The starting design is a 64-residue minibinder that lays one of its strands alongside a strand of its target, phosphoglycolate phosphatase from Pseudomonadales.

Target sequence: MSLGEVRNWVFDMDGTLTVAVHDFAAIRVALDIPAEHDILTHLAALPADVAAAKHAWLLEHERDLAVASTAATGAVELVRELAGRGCRLGILTRNARELAHVTLEAIGLADCFPVEHILGRDEAAPKPSPDGLLKIASAWGVAPSEPGDGGGLPV

Starting binder sequence: LRVRIRIESAPEINDPFAVVRFPPDREARIDPNRIEFRLTVETLNGQRVPVVVVIEFEPDRRRR

Co-folded model of the target and the binder:
């Protein structure tokens, strides 16, 4: 079959659907940490109440990064087209499922990826294991093989 | 404005799944009415298929 006839699509999220960003410089500025200092080591040297406040800020900041995610060029258009064709869409990511959901909301694609079709680090063994793909295929009732082979896969 | 998407690959695929990965260089060509970028699709049987995605925004033909 041609690729345009495929109805089951799985995406890696970070760096595939999104522009991968690290904002460590902004974190250091916001927490008043010198640029050359290790963030965790710096926080450990602070008084406990100050450290706790900065840890709480860091956790909220990681969620804010997910909220501020931006889509990779062409990613939204591709996903929307596949959804309009009636394709099944899933996410397989090394990140937490919750952050993946927040990220998809931020880029306007959460309605294309039901939470049960998002597999993060706690839902499947990480790549190169086929575990995540097989779980998604089973949930969709889709056999990996088509005529003439067993559909078994290494990796 | 209409959106037309073509997904082009040379090899045929014998697997119901497409696992999408963008190449590390993230090549994308962006023109006013067209986005073209490359990605790799892996199949469950381990076939890697280079793919060109072309997204065209067709302007109204009556008003150019």
């Amino acid at each position: 079959m041609s690729l345009g006839e495929v109805r089951n699509w799985v995406f890696d999220m970070d760096g595939t659907l999104t522009v991968a960003v690290h904002d460590f410089a902004a974190i250091r500025v916001a927490l008043d940490i010198p640029a050359e200092h290790d963030i965790l080591t710096h926080l450990a040297a602070l008084p406990a109440d100050v450290a706790a406040a900065k840890h709480a800020w860091l956790l909220e900041h990681e969620r804010d990064l997910a909220v501020a995610s931006t889509a990779a060029t062409g990613a939204v258009e591709l996903v929307r087209e596949l959804a309009g064709r009636g394709c099944r869409l899933g996410i397989l990511t090394r990140n937490a499922r919750e952050l993946a959901h927040v990220t998809l909301e931020a880029i306007g694609l959460a309605d294309c990826f039901p939470v049960e079709h998002i597999l993060g680090r706690d839902e499947a063994a990480p790549k190169p294991s086929p575990d995540g793909l097989l779980k998604i295929a089973s949930a969709w009732g889709v056999a990996p093989s088509e005529p003439g082979d067993g559909g078994g896969l290494p990796v | 404005l209409r959106v037309r998407i073509r997904i082009e690959s040379a090899p045929e695929i014998n697997d119901p799944f497409a696992v999408v990965r963008f190449p590390p260089d993230r090549e994308a060509r962006i023109d006013p009415n067209r986005i073209e970028f490359r990605l790799t699709v892996e199949t469950l049987n381990g076939q890697r298929v280079p793919v060109v995605v072309v997204i065209e925004f067709e302007p109204d033909r009556r008003r150019r």

Binder A18 and V20 make backbone hydrogen bonds with the target's N8 and V10. Nearby, binder F17 rests against target A137, W140 and V142, while other binder strands cover the target's L3 and its surface from T73 to E81. All structures here are generated by a model, and all effects on binding are predicted rather than measured. Each round makes substitutions in the template, the best design so far, and is compared with it.

## Round 1: position 22

The first substitution is F to L at position 22, a loop site that leans on target T16. In silico, the variant's affinity declines relative to the template. The model cannot place this variant reliably, so contacts offer no explanation. F22 stays.

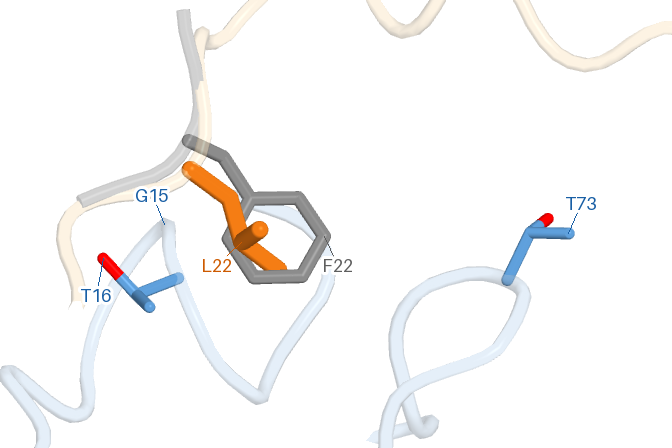
F to L at position 22 near target G15, T16 and T73, with the old side chain gray, the new one orange and target residues blue. The close-ups each come from a single predicted structure, whose polar contacts are dashed; the text counts only contacts that most of the models share.

## Round 2: position 5

Next comes I to V at position 5, in the first strand, where isoleucine contacts target E77 and E81 and its backbone hydrogen-bonds to target R85. Computationally, the variant binds far more favorably and becomes the template. Valine still touches both glutamates, though the R85 bond disappears. It keeps the branching that suits a strand, and its smaller size may let the binder settle better against this helix.

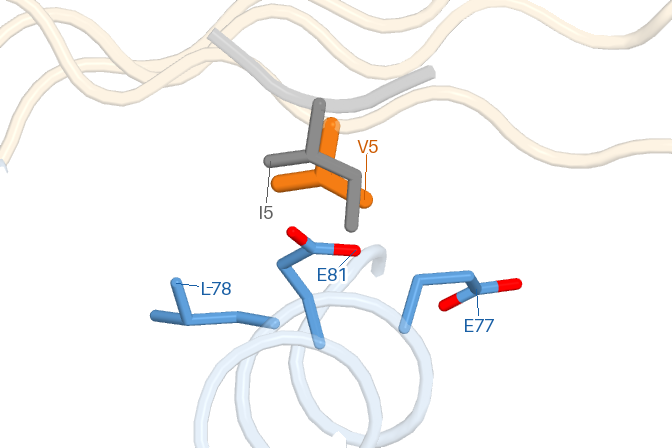
I to V at position 5, with target E77, L78 and E81.

## Round 3: positions 22 and 35

This round pairs F to I at position 22 with I to L at position 35; the old residues touch target T16 and T73, respectively. Of the two designs, the template is predicted to be much the better binder, and it stays. Binder L35 still meets T73, but I22 only grazes T16. Shorter reach at 22 may contribute, though either substitution could be responsible.

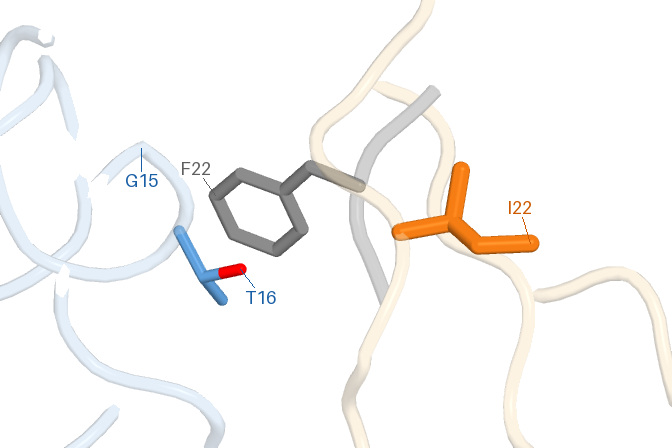
F to I at position 22, with target G15 and T16.

## Round 4: position 22

F to L at position 22, the contact with target T16, returns with binder V5 now in place. Predicted affinity falls below the template's, so F22 remains. This time leucine is seen touching T16, suggesting that it reaches the target but covers the surface less well than the ring.

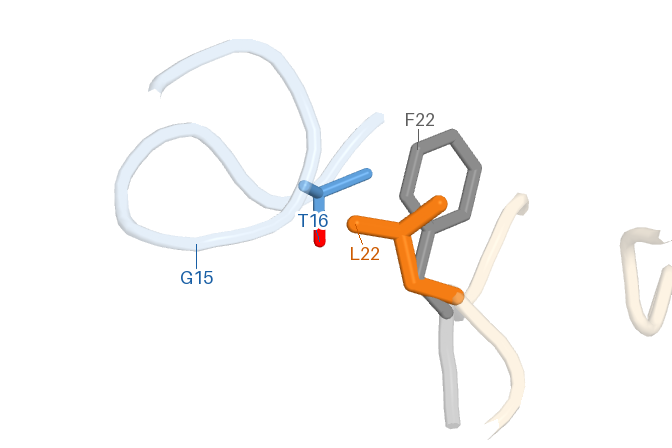
F to L at position 22, with target G15 and T16.

## Round 5: positions 35 and 39

The fourth strand receives I to A at position 35, which rests on target T73, and L to N at position 39, which just brushes target L78. The variant is computed to bind far less favorably and is dropped. No trustworthy placement emerges. Removing hydrophobic bulk might weaken the binder's own sheet as well as the interface.

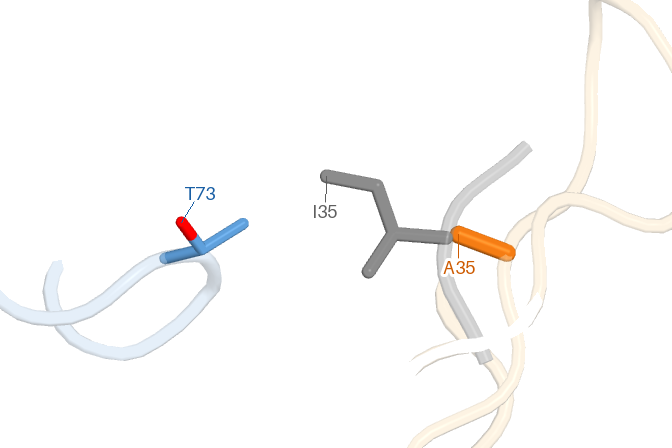
I to A at position 35, with target T73.

## Round 6: position 9

Here the substitution is S to E at position 9, a loop residue in faint contact with target L3. The better predicted binder is the template, which is kept. Glutamate only skims target S2, so it may bring a charge toward the interface without a partner to compensate.

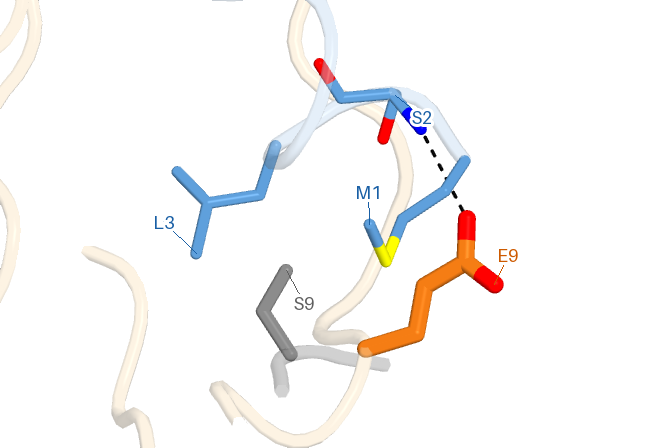
S to E at position 9, with target M1, S2 and L3.

## Round 7: positions 26 and 37

R to K at position 26 accompanies F to R at position 37. The old arginine lightly touches target T16 and A72, and the phenylalanine lies on target G74. In silico, affinity declines sharply, and the template stands.

Binder K26 finds no stable contact, while R37 hydrogen-bonds to the backbone of target T73. Contacts shift elsewhere too, with binder I7 leaving target L78. Glycine leaves a flat patch that a ring covers well, so losing F37 is a plausible cause, although it is not tested alone.

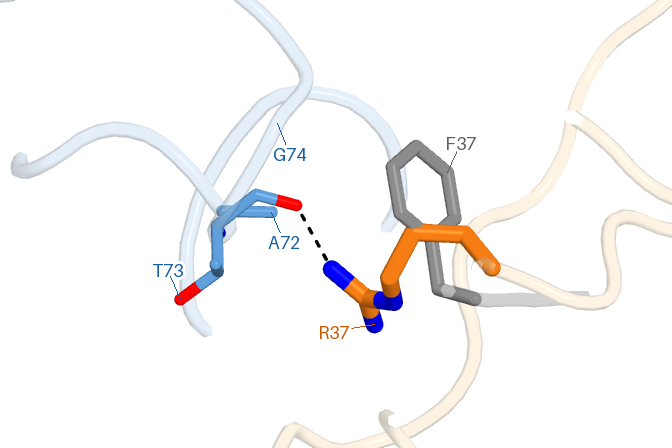
F to R at position 37, with target A72, T73 and G74.

## Round 8: positions 19 and 45

The substitutions are V to Y at position 19, on the pairing strand against target L133, and N to R at position 45, a loop site barely reaching target S145. Computationally, the variant binds more favorably, and both carry forward.

Binder Y19 spreads across target V10, D12, L92 and L133 and hydrogen-bonds to target K127. Binder V20 adds a backbone bond to target D12, extending the strand pairing, whereas R45 only brushes target P144 and S145. Tyrosine seems the likelier contributor, offering a ring to the hydrophobic residues and a hydroxyl to the lysine, but the pair is not separated.

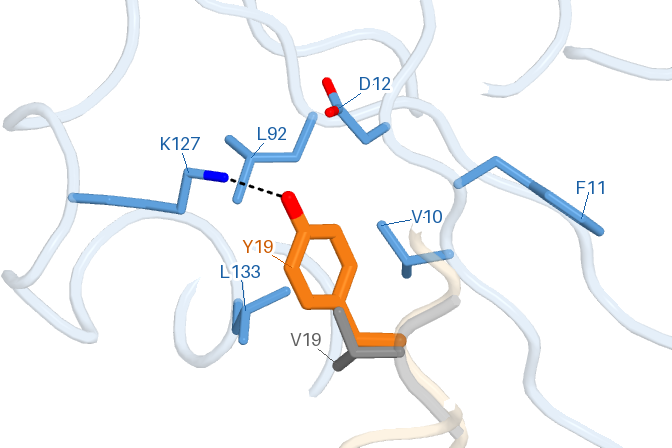
V to Y at position 19, with target V10, D12, L92, K127 and L133.

## Round 9: positions 18 and 22

A to Y at position 18 joins F to V at position 22. The alanine pairs with the target strand and touches its W9; the phenylalanine contacts target T16. Of the two designs, the model prefers the template, which stays.

Binder Y18 keeps the pairing and also reaches target L3 and V6. However, V22 lacks the earlier backbone bond to T16, and binder I13 loses its backbone bond to target M1. Crowding at 18 or reduced coverage at 22 could be the cause.

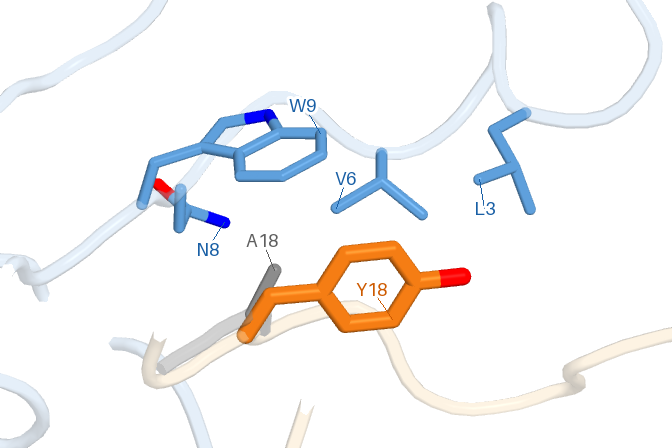
A to Y at position 18, with target L3, V6, N8 and W9.

## Round 10: positions 1 and 12

This round combines L to Q at position 1, which has no lasting target contact, and E to R at position 12, a loop site against target M1. Predicted affinity improves, making this variant the template. Binder Q1 remains off the interface and R12 still touches M1, so the contacts do not explain the gain.

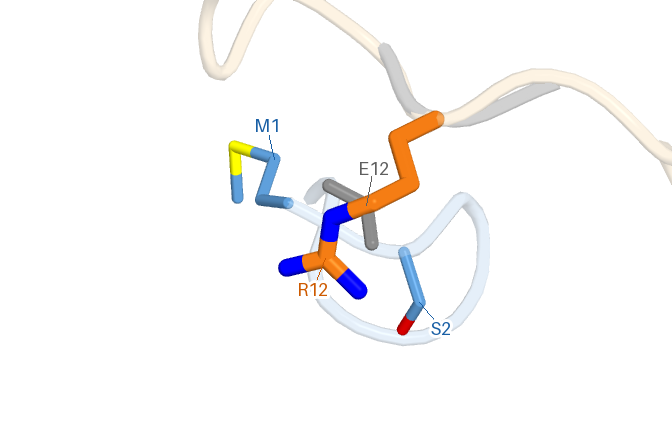
E to R at position 12, with target M1 and S2.

## Round 11: positions 16 and 18

P to M at position 16 comes with A to M at position 18. The proline touches target M1 and V142, and the alanine sits against target W9. The variant is modelled to bind less favorably and is set aside.

Binder M16 loses V142. Like tyrosine before it, M18 reaches target L3 and V6, while binder V41 loses target W9. A bulky residue at 18 may displace its neighbors, though losing proline's rigidity could also matter.

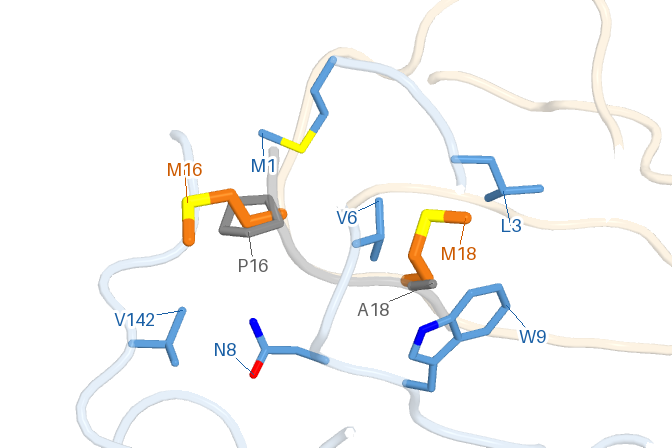
A to M at position 18 and P to M at position 16, with target M1, L3, V6, N8, W9 and V142.

## Round 12: positions 22 and 30

Now F to K at position 22, beside target T16, is paired with I to M at position 30, on target T73. Neither design is predicted to be the better binder, so the template stays. Both contacts survive, and K22 makes a backbone hydrogen bond to T16. A ring is apparently not essential: lysine's long chain may supply reach that the branched residues lack, unless M30 offsets a loss.

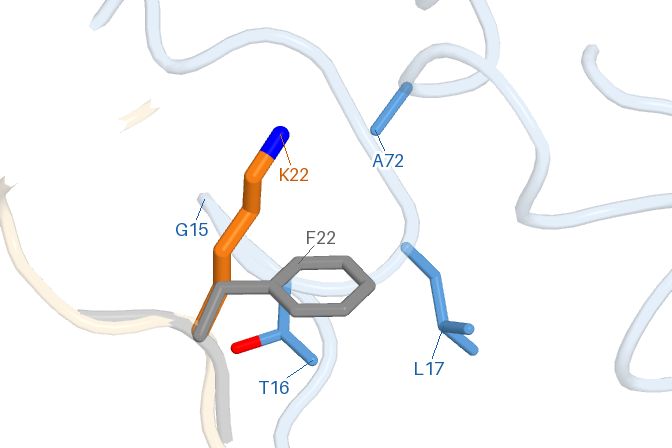
F to K at position 22, with target G15, T16, L17 and A72.

## Round 13: positions 7 and 17

The substitutions are I to V at position 7, which contacts target L3, L78 and L82, and F to H at position 17, which nestles among target V10, L133, A137, W140 and V142. In silico, affinity drops far below that of the template, which is retained.

Binder V7 keeps only L3, and H17 touches only target N8. Binder L44 also loses target A137, V142 and P144. Both hydrophobic patches probably suffer, one from a shorter side chain and the other from a more polar ring.

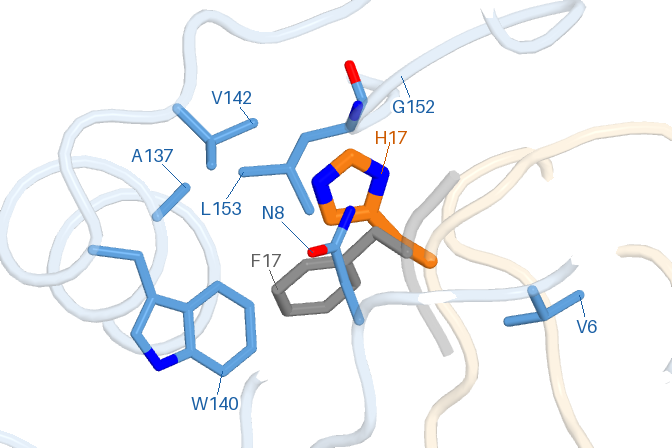
F to H at position 17, with target N8, A137, W140 and V142.

## Round 14: position 12

R to E at position 12 restores the original residue where arginine meets target M1. Computationally, the variant binds comparably, and R12 stays. Glutamate also touches M1, so charge here appears unimportant. This hints that binder Q1 accounts for the gain in round 10, despite lying off the interface.

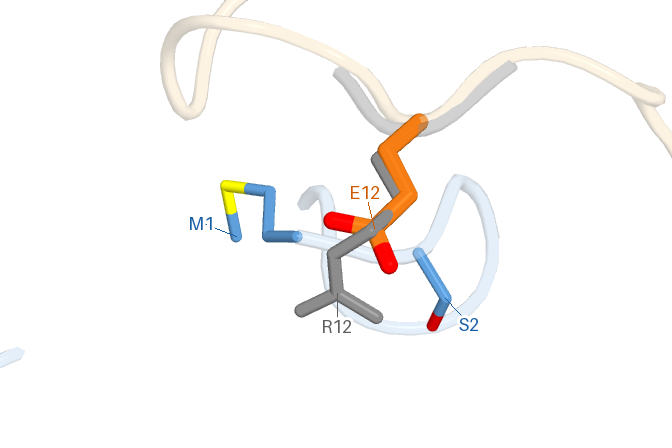
R to E at position 12, with target M1 and S2.

## Round 15: positions 9 and 55

S to F at position 9, next to target L3, is combined with I to V at position 55, which spans target G74 and E77 from the fifth strand. The template is the better predicted binder and remains. Binder F9 adds target S2, but V55 loses G74 and binder I7 loses target L82. Bulk at 9 or shorter reach at 55 may be responsible.

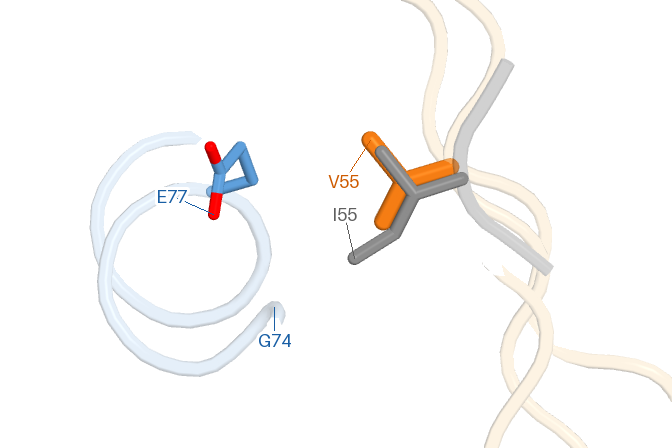
I to V at position 55, with target G74 and E77.

## Round 16: position 45

R to Q at position 45 replaces a side chain lying against target P144 and S145. Predicted affinity is on par with the template, which is kept. Glutamine retains only P144, suggesting that neither the positive charge nor the S145 contact contributes much.

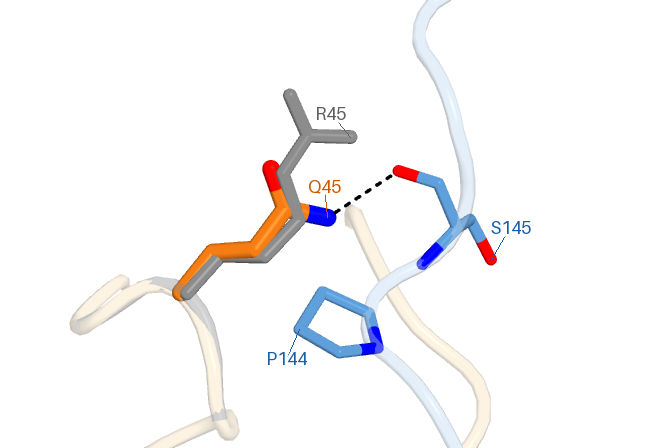
R to Q at position 45, with target P144 and S145.

## Round 17: positions 21 and 45

R to D at position 21, in light contact with target D12 and T16, accompanies R to H at position 45, on target P144 and S145. The computed binding is comparable, leaving the template unchanged. Binder D21 forms a salt bridge with target K127 but also approaches the negative D12, so attraction and repulsion may cancel. Binder H45 shifts to target L153.

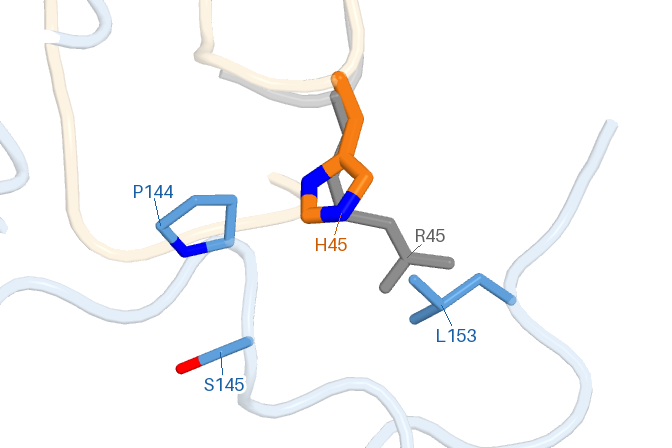
R to H at position 45, with target P144, S145 and L153.

## What the target wants

The best design carries L to Q at position 1, I to V at 5, E to R at 12, V to Y at 19 and N to R at 45. It has a confidently modelled interface and is predicted to bind far better than the starting design.

Final binder sequence: QRVRVRIESAPRINDPFAYVRFPPDREARIDPNRIEFRLTVETLRGQRVPVVVVIEFEPDRRRR

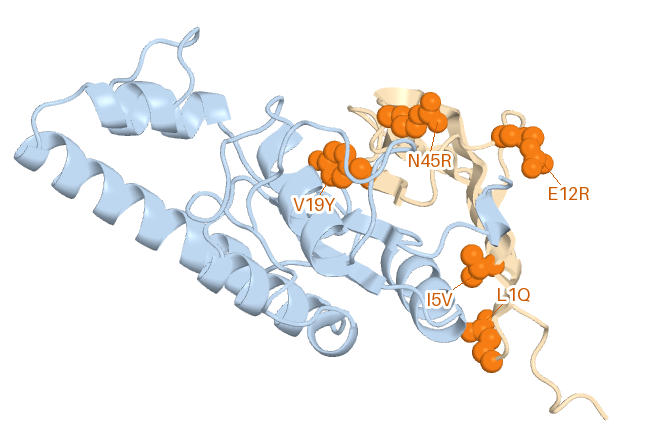
The final complex, with the target pale blue, the binder pale orange and the side chains that differ from the start as orange spheres.

The predictions favor backbone pairing from binder A18 and V20 to target N8, V10 and D12, flanked by hydrophobic contacts. Binder F17 and L44 cover the patch around target A137 and V142, Y19 links target L133 to K127, and I7 reaches target L3, L78 and L82. Binder I35, F37 and I55 cover target T73 and G74. Position 5 prefers valine to isoleucine, while 12 and 45 tolerate several polar side chains.

The predictions discourage leucine at 22 and glutamate at 9. Less certainly, because these come from paired substitutions, they argue against bulk at 18, polar residues at 17 or 37, and shorter side chains at 7, 22, 35 or 55.